The target was Pheromone-binding protein 1 from Ichneumonoidea.

Target sequence: MVRVILNYIFLGPLLQTFIVSAKLPDWVPAEIIDMAQGEKGRCMSEHGTTEDMINMVNEGNIPNDPKLTCYMFCLFESFSIIDEDGVLEYGMLTEMFPDDIKAKAESVLSGCAEQPGADNCEKVYKIATCVQSKSPDMWFMI

Starting minibinder sequence: NNGGKTLPELKEEAFEAVEALRKAINAKDKKLMEKRIRDLYKALDKLVQKAGIDALKDIFLRVIGAFIKEDFEKLLRILDEIEQLVKEHN

Computed backbone of the complex, before any changes:
Amino acid sequence: MVRVILNYIFLGPLLQTFIVSAKLPDWVPAEIIDMAQGEKGRCMSEHGTTEDMINMVNEGNIPNDPKLTCYMFCLFESFSIIDEDGVLEYGMLTEMFPDDIKAKAESVLSGCAEQPGADNCEKVYKIATCVQSKSPDMWFMI
Amino acid sequence: NNGGKTLPELKEEAFEAVEALRKAINAKDKKLMEKRIRDLYKALDKLVQKAGIDALKDIFLRVIGAFIKEDFEKLLRILDEIEQLVKEHN
Repeated sequence: MVRVILNYIFLGPLLQTFIVSAKLPDWVPAEIIDMAQGEKGRCMSEHGTTEDMINMVNEGNIPNDPKLTCYMFCLFESFSIIDEDGVLEYGMLTEMFPDDIKAKAESVLSGCAEQPGADNCEKVYKIATCVQSKSPDMWFMI
Repeated sequence: NNGGKTLPELKEEAFEAVEALRKAINAKDKKLMEKRIRDLYKALDKLVQKAGIDALKDIFLRVIGAFIKEDFEKLLRILDEIEQLVKEHN
């Protein structure tokens, strides 16, 4: 029992480094990532979100699971960039981006910012899949 | 969108948005603060589009940061700075 675990532990850190380190786009400001850390922890705890789910998003696979979709809403709400009706204020979001990314992001997000849904978690899921359909590598999650 | 409003009218909207956010902070109403932050962004964005006040771009990120940290004394000081920048712009 324990000896097999020892091999997985040694290989596990190397594999987890590659798997857990699904990269955010290089252009994402470190300041935004840093601001998000406390709220990430809170939103993950509130919704039962795992780092693996967040990594799936950054690998282009957005789970239709409230543990992830409600996390996404929680994080956007924490930054005040989504309203109580689940409509994304994309201008606020893109102001956090470098100027050379902003216009492209606004173009994609303006068509996706308001989506139907039974609740705001579902609306954010559909915003995310709308963005992914228009620009496959644009949607990321901290 | 400016909607054809003049610079003085857009400045007045920015001042009103600042005051509304101050009131939400003083009321300790975090949900209302979130709404007022979005209102403030919209007012400042119209000013930036109309008059090119680039200093307001950088300062708005500081608004978000102070709000997330629940540093409301700092947030009030940032609002004073916004008001001064808007007041001094011609």

All structures and outcomes here were computed predictions, and none was checked by experiment.

## Gly65 to Asp

For the binder's Gly65 to Asp variant, binding was expected to be stronger than the starting design's. Glycine, on helix 3, had only grazed the target's Met35, whereas aspartate rested against it, so the gain probably came from having a side chain there. This variant became the running best.

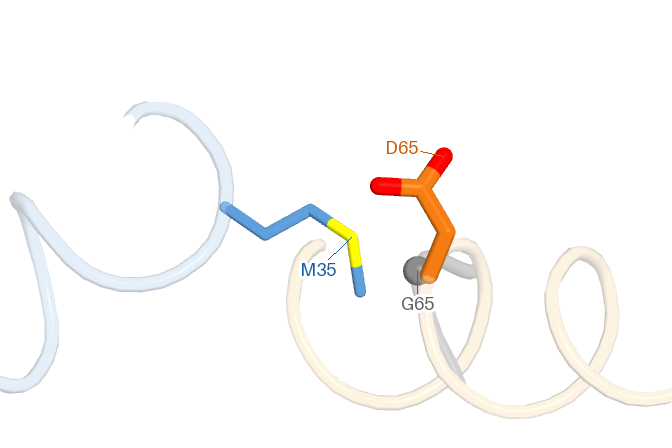
Gly65 to Asp, with the old residue in gray, the new one in orange and the target's Met35 in blue. In every panel, a dashed line is a polar contact in that particular model; the text follows the consensus of the predictions, so the two can differ.

## Lys31 to Phe

In silico, swapping Lys31 to Phe on helix 2 lowered predicted affinity. Lysine had formed a salt bridge with the target's Glu77, which the uncharged ring hardly reached. Losing that charge pair was the likely cost.

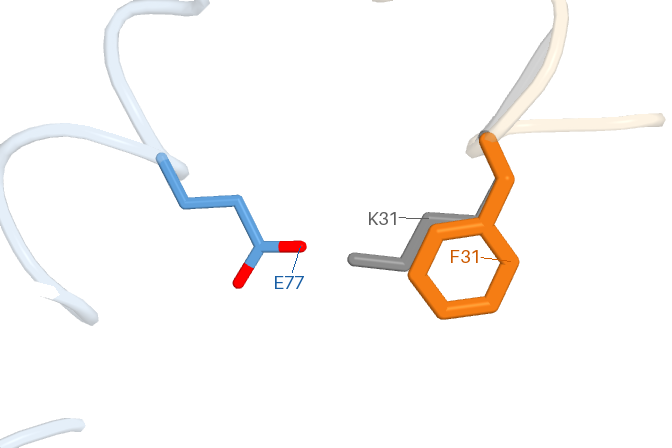
Lys31 to Phe beside the target's Glu77.

## Arg38 to Lys

In simulations of the complex, the Arg38 to Lys variant was predicted to bind far less favorably than the running best. From helix 2, arginine had lain against the target's Ser80, Ile82, Asp83, Glu89 and Met92, hydrogen-bonding to the Ile82 backbone and forming a salt bridge with Glu84. The lysine variant could not be placed reliably, suggesting that positive charge alone was not enough.

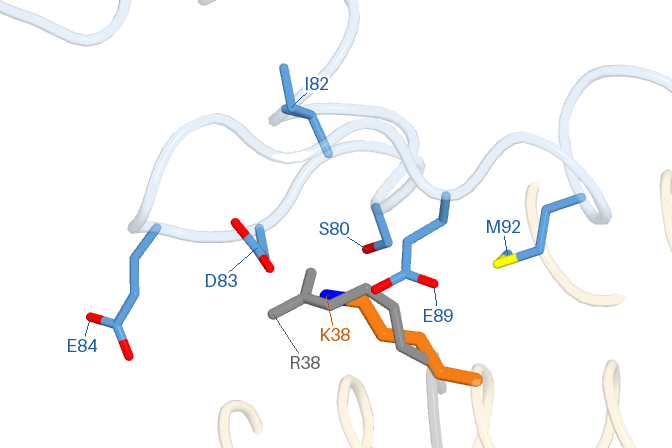
Arg38 to Lys among the target's Ser80, Ile82, Asp83, Glu84, Glu89 and Met92.

## Leu61 to Asn

Here Leu61 to Asn was examined, and predicted binding was greatly diminished. This helix 3 leucine had nestled against the target's Ile32 and Met35. The variant's placement was uncertain, but a polar amide plausibly suited that hydrophobic patch poorly.

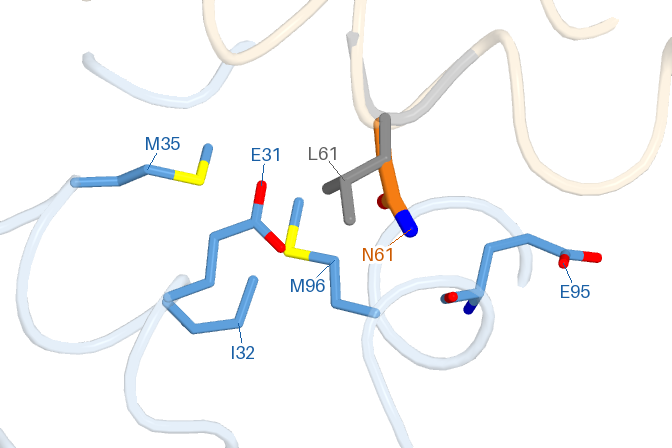
Leu61 to Asn, overlaid on the earlier design's pose, near the target's Ile32, Met35 and Met96.

## Ile64 to Met

For the Ile64 to Met variant, binding was expected to be weaker than the running best's. This helix 3 position traded the target's Met96 for Phe79, while the binder's Ile68 replaced Leu61 against the target's Met35. The longer side chain may have unsettled its neighbors.

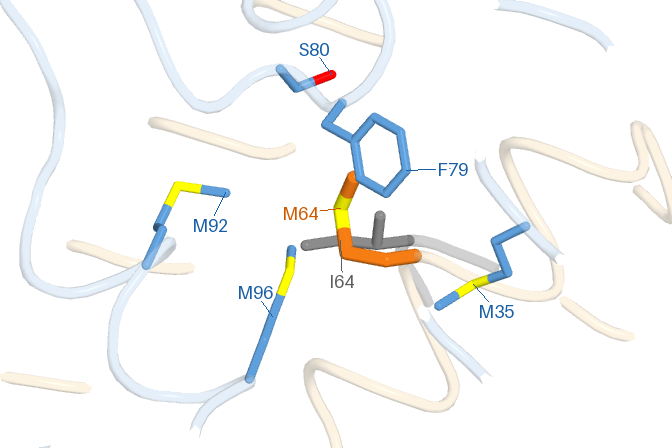
Ile64 to Met with the target's Met35, Phe79 and Met96.

## Phe60 to Met

In silico, Phe60 to Met on helix 3 left predicted affinity about the same. Methionine largely lost the ring's contact with the target's Met92, but the binder's Ile64 picked up that residue and Leu61 reached the target's Met96, perhaps compensating. The swap was not kept.

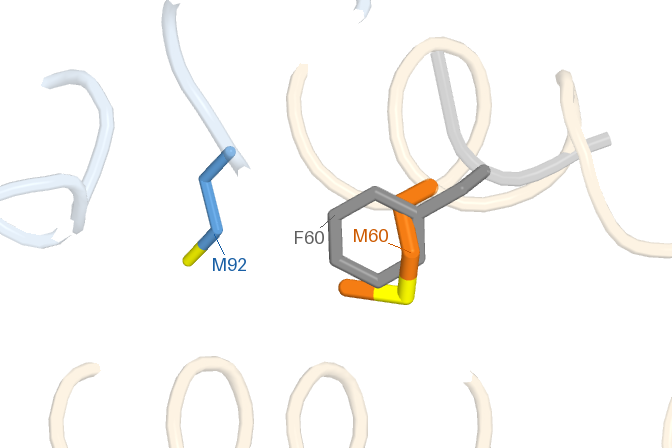
Phe60 to Met beside the target's Met92.

## Ile68 to Ser

In simulations, the Ile68 to Ser variant was predicted to bind less favorably than the running best. Isoleucine, on helix 3, had leaned on the target's Phe79, while serine only skimmed Glu39, Ser78 and Phe79. The aromatic ring apparently favored a larger, hydrophobic partner at this position.

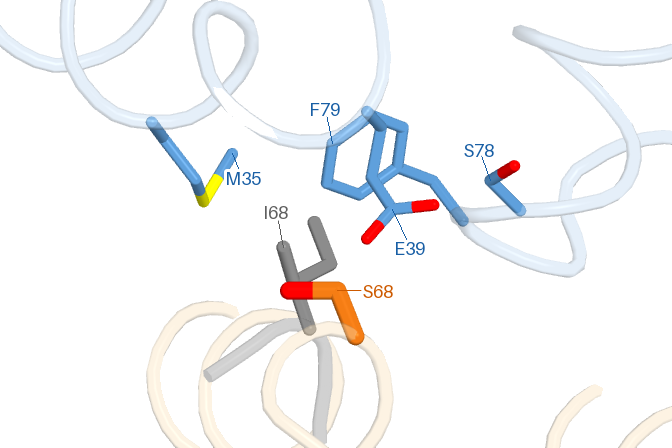
Ile68 to Ser near the target's Met35, Glu39, Ser78 and Phe79.

## Arg38 to Gln

The next swap was Arg38 to Gln, and it diminished predicted binding. No dependable arrangement emerged for the variant. Glutamine can donate hydrogen bonds, but it is shorter and neutral, so it could not have replaced the salt bridge to the target's Glu84.

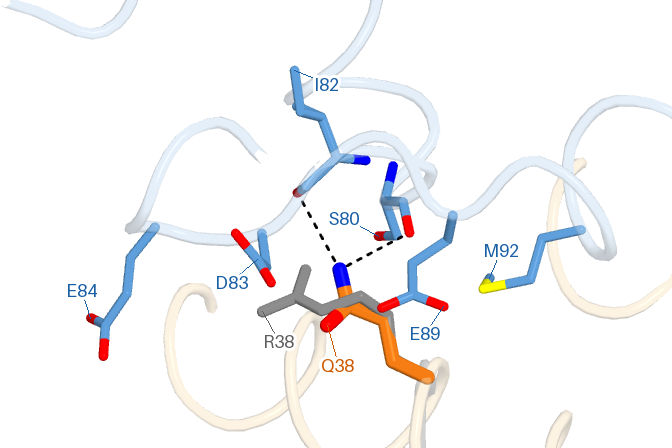
Arg38 to Gln among the target's Ser80, Ile82, Asp83, Glu84, Glu89 and Met92.

## Tyr41 to Asn

For the Tyr41 to Asn variant, expected binding was on par with the running best's. Tyrosine, on helix 2, had hydrogen-bonded to the target's Gly91 backbone and touched Met92 and Glu95; asparagine retained only Met92. The binder's Arg38 also lost its backbone hydrogen bond, but Leu44 and Asp45 settled against the target's Met92, possibly offsetting the losses. Tyrosine stayed.

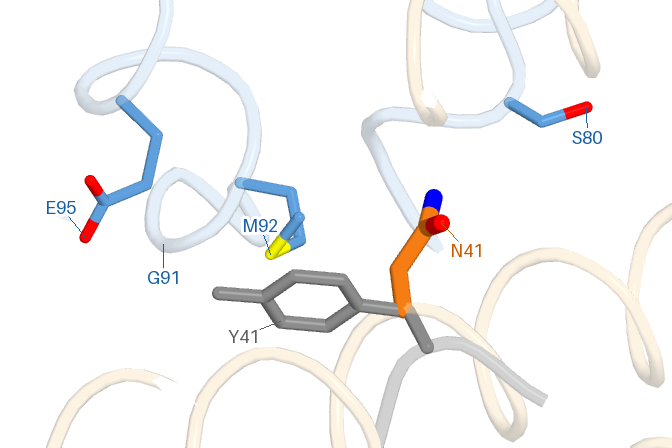
Tyr41 to Asn with the target's Gly91, Met92 and Glu95.

## Arg38 to Leu

In silico, Arg38 to Leu lowered predicted affinity sharply, and the variant had no trustworthy placement. Leucine could supply neither the salt bridge to the target's Glu84 nor the hydrogen bond to Ile82. Together with lysine and glutamine, it pointed to a need for arginine's long reach and charged, hydrogen-bonding tip.

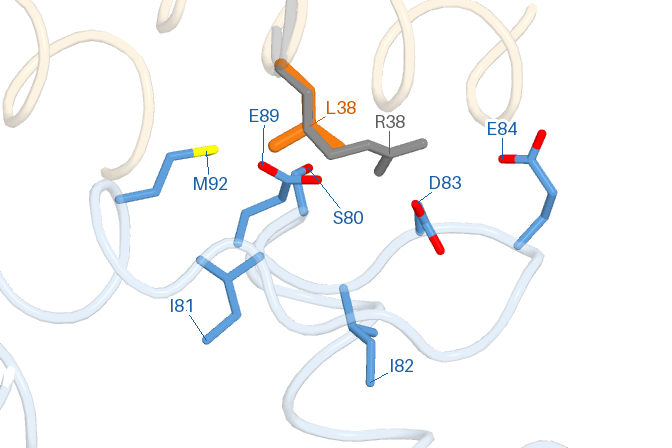
Arg38 to Leu, overlaid on the earlier design's pose, near the target's Ser80, Ile82, Asp83 and Glu84.

## Ile64 to Ser

In simulations, the Ile64 to Ser variant was predicted to bind more favorably than the running best. Serine met the target's Met35 instead of Met96. On helix 2, the binder's Lys42, Leu44 and Asp45 gained contacts with the target's Glu89, Met92 and Gly91 respectively, although Arg38 and Tyr41 lost their hydrogen bonds to the target's backbone. Given methionine's poorer showing, a small residue may have let the helices seat better. The swap was carried forward.

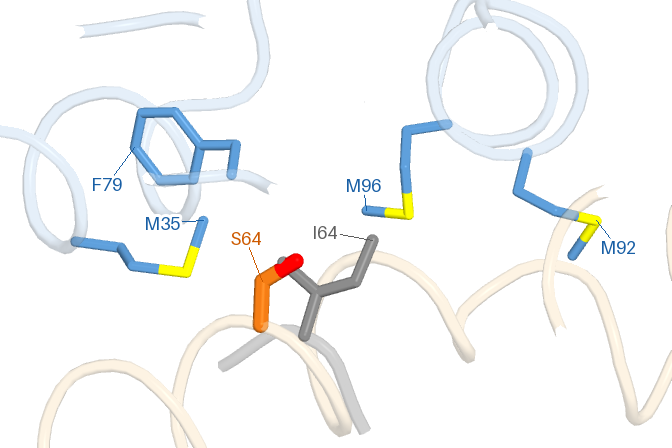
Ile64 to Ser with the target's Met35, Phe79, Met92 and Met96.

## Lys31 to Arg and Phe67 to Glu

Here Lys31 to Arg and Phe67 to Glu were examined together, and predicted binding was enhanced. On helix 3, phenylalanine had merely brushed the target's Ser78 and Ser80, whereas glutamate hydrogen-bonded to Ser80. Arg31 lost lysine's salt bridge to the target's Glu77 and found no lasting partner, while the binder's Ser64 reached the target's Phe79. Neither swap was tested alone, so neither could take the credit. Both were kept.

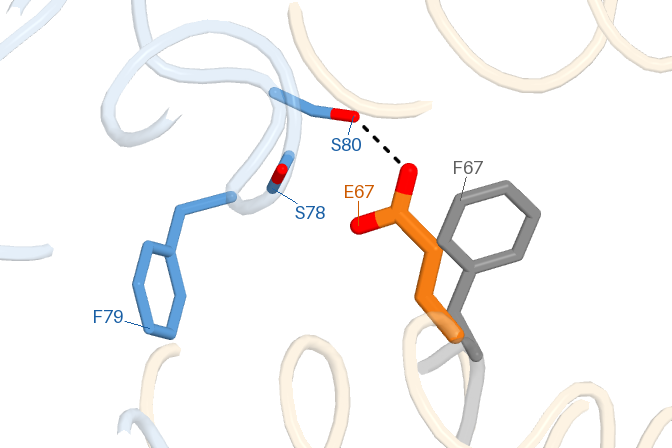
Phe67 to Glu beside the target's Ser78, Phe79 and Ser80.

## Ile37 to Met

For the Ile37 to Met variant, binding was expected to be weaker than the running best's. Both side chains sat against the target's Ser80 from helix 2, so the local contacts explained little. Farther away, the binder's Asp65 lost touch with the target's Met35.

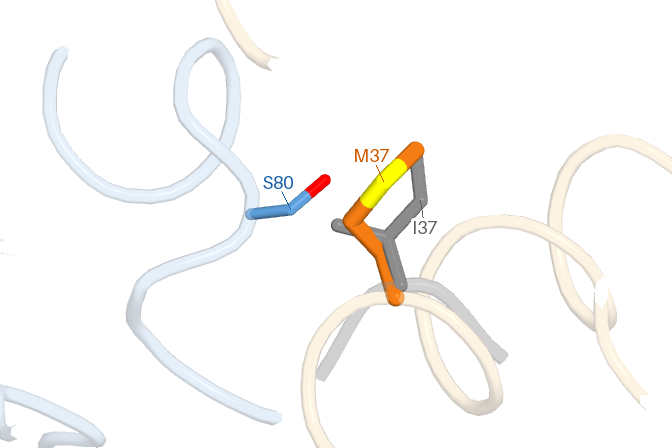
Ile37 to Met beside the target's Ser80.

## Glu34 to Gln

In silico, Glu34 to Gln on helix 2 raised predicted affinity. Glutamate had held a negative charge close to the target's Glu77, whereas glutamine hydrogen-bonded to that residue's backbone. A similarly sized amide thus seemed to turn repulsion into attraction. The binder's Phe60 and Leu61 also met the target's Ile32, though some other helix 3 contacts lapsed. This variant became the running best.

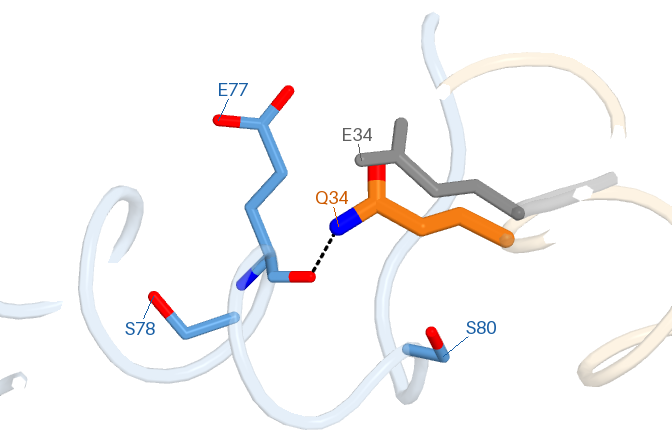
Glu34 to Gln with the target's Glu77, Ser78 and Ser80.

## Lys42 to Pro and Asp45 to Asn

In simulations, the variant with Lys42 to Pro and Asp45 to Asn was predicted to bind far less favorably than the running best. Lys42 had touched the target's Glu89, and Asp45 had rested on its Gly91, near the like charges of Glu95 and Glu106. The variant could not be positioned with confidence. Proline may have disrupted helix 2, but the two swaps' effects could not be separated.

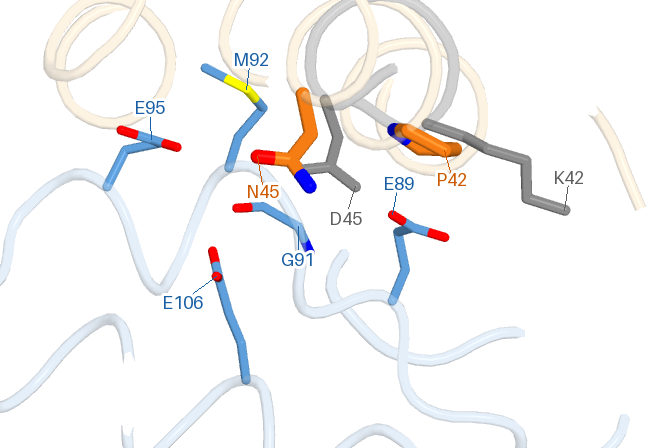
Lys42 to Pro and Asp45 to Asn, overlaid on the earlier design's pose, near the target's Glu89, Gly91, Glu95 and Glu106.

## Ile37 to Met with Gln34 in place

Ile37 to Met was examined again, now alongside Gln34, and predicted binding was greatly diminished. Contact with the target's Ser80 again persisted while others shifted, including the binder's Phe60 parting from the target's Ile32. Branched isoleucine may have held the helices in better register, though the contacts did not explain the size of the drop.

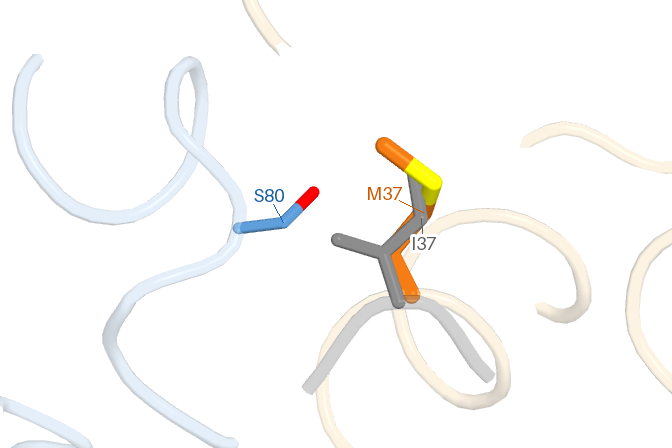
Ile37 to Met with the target's Ser80.

## Leu44 to Lys

For the Leu44 to Lys variant, expected binding was much weaker than the running best's. This helix 2 position exchanged hydrophobic contact with the target's Met92 for a salt bridge to Glu95, and the binder's Ile37 and Asp45 came away from the target's Ser80 and Gly91. The new charge pair apparently could not repay the lost packing.

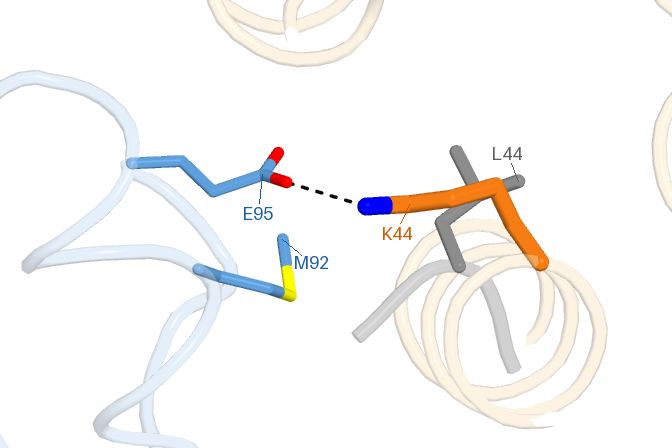
Leu44 to Lys with the target's Met92 and Glu95.

## Lys42 to Trp and Glu67 to Asp

In silico, Lys42 to Trp together with Glu67 to Asp lowered predicted affinity steeply. Tryptophan left the target's Glu89 without finding a stable partner, and aspartate, presumably too short, lost the hydrogen bond to Ser80. The binder's Arg38 and Leu61 also lost the target's Ile82 and Ile32 respectively. Either swap, or both, could have been responsible.

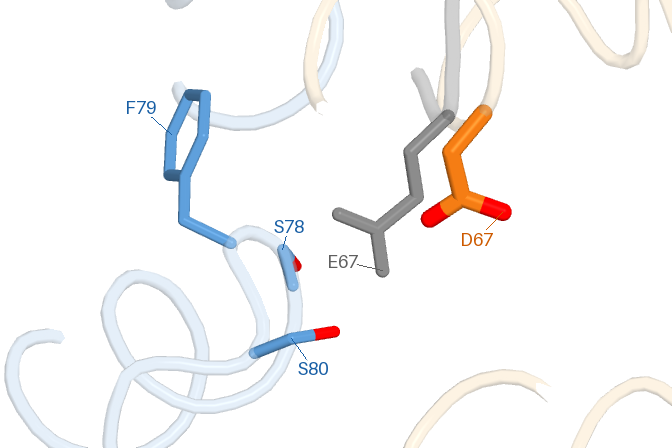
Glu67 to Asp beside the target's Ser78, Phe79 and Ser80.

## The overall best and what the predictions favored

The overall best was the Glu34 to Gln variant, which also carried Gly65 to Asp, Ile64 to Ser, Lys31 to Arg and Phe67 to Glu. It was predicted to bind far better than the starting design, through a confidently modelled interface.

Final sequence: NNGGKTLPELKEEAFEAVEALRKAINAKDKRLMQKRIRDLYKALDKLVQKAGIDALKDIFLRVSDAEIKEDFEKLLRILDEIEQLVKEHN

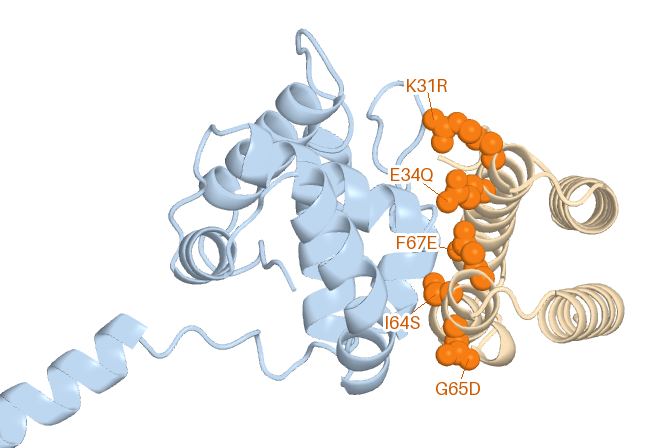
The final complex, with the target in pale blue, the binder in pale orange and the side chains changed from the start as orange spheres.

On binder helix 2, the predictions favored arginine at 38, whose final contacts included the target's Glu84 and Ile82 backbone. Facing the target's Glu77, they favored a neutral amide at 34 and a positive side chain at 31, where arginine made a salt bridge in the final model. They also preferred isoleucine at 37 against the target's Ser80 and leucine at 44 against its Met92.

On helix 3, they favored hydrophobic side chains at 61 and 68, covering the target's Ile32, Met35, Phe79 and Met96. The binder's Phe60 lay broadly across the same hydrophobic surface, although an earlier design tolerated methionine there, as it did asparagine at 41. Small serine suited 64, aspartate outdid glycine at 65, and glutamate at 67 reached the target's Ser80, though that position was only tested in paired swaps.

The predictions argued against replacing Arg38, even with lysine, against polar residues at 44, 61 or 68, and against methionine at 37 or 64 or phenylalanine at 31. Proline or tryptophan at 42 and aspartate at 67 remained suspect on paired evidence alone. Acidic as this site was, the predictions did not favor giving up hydrophobic contact with the target's Met92 for another salt bridge.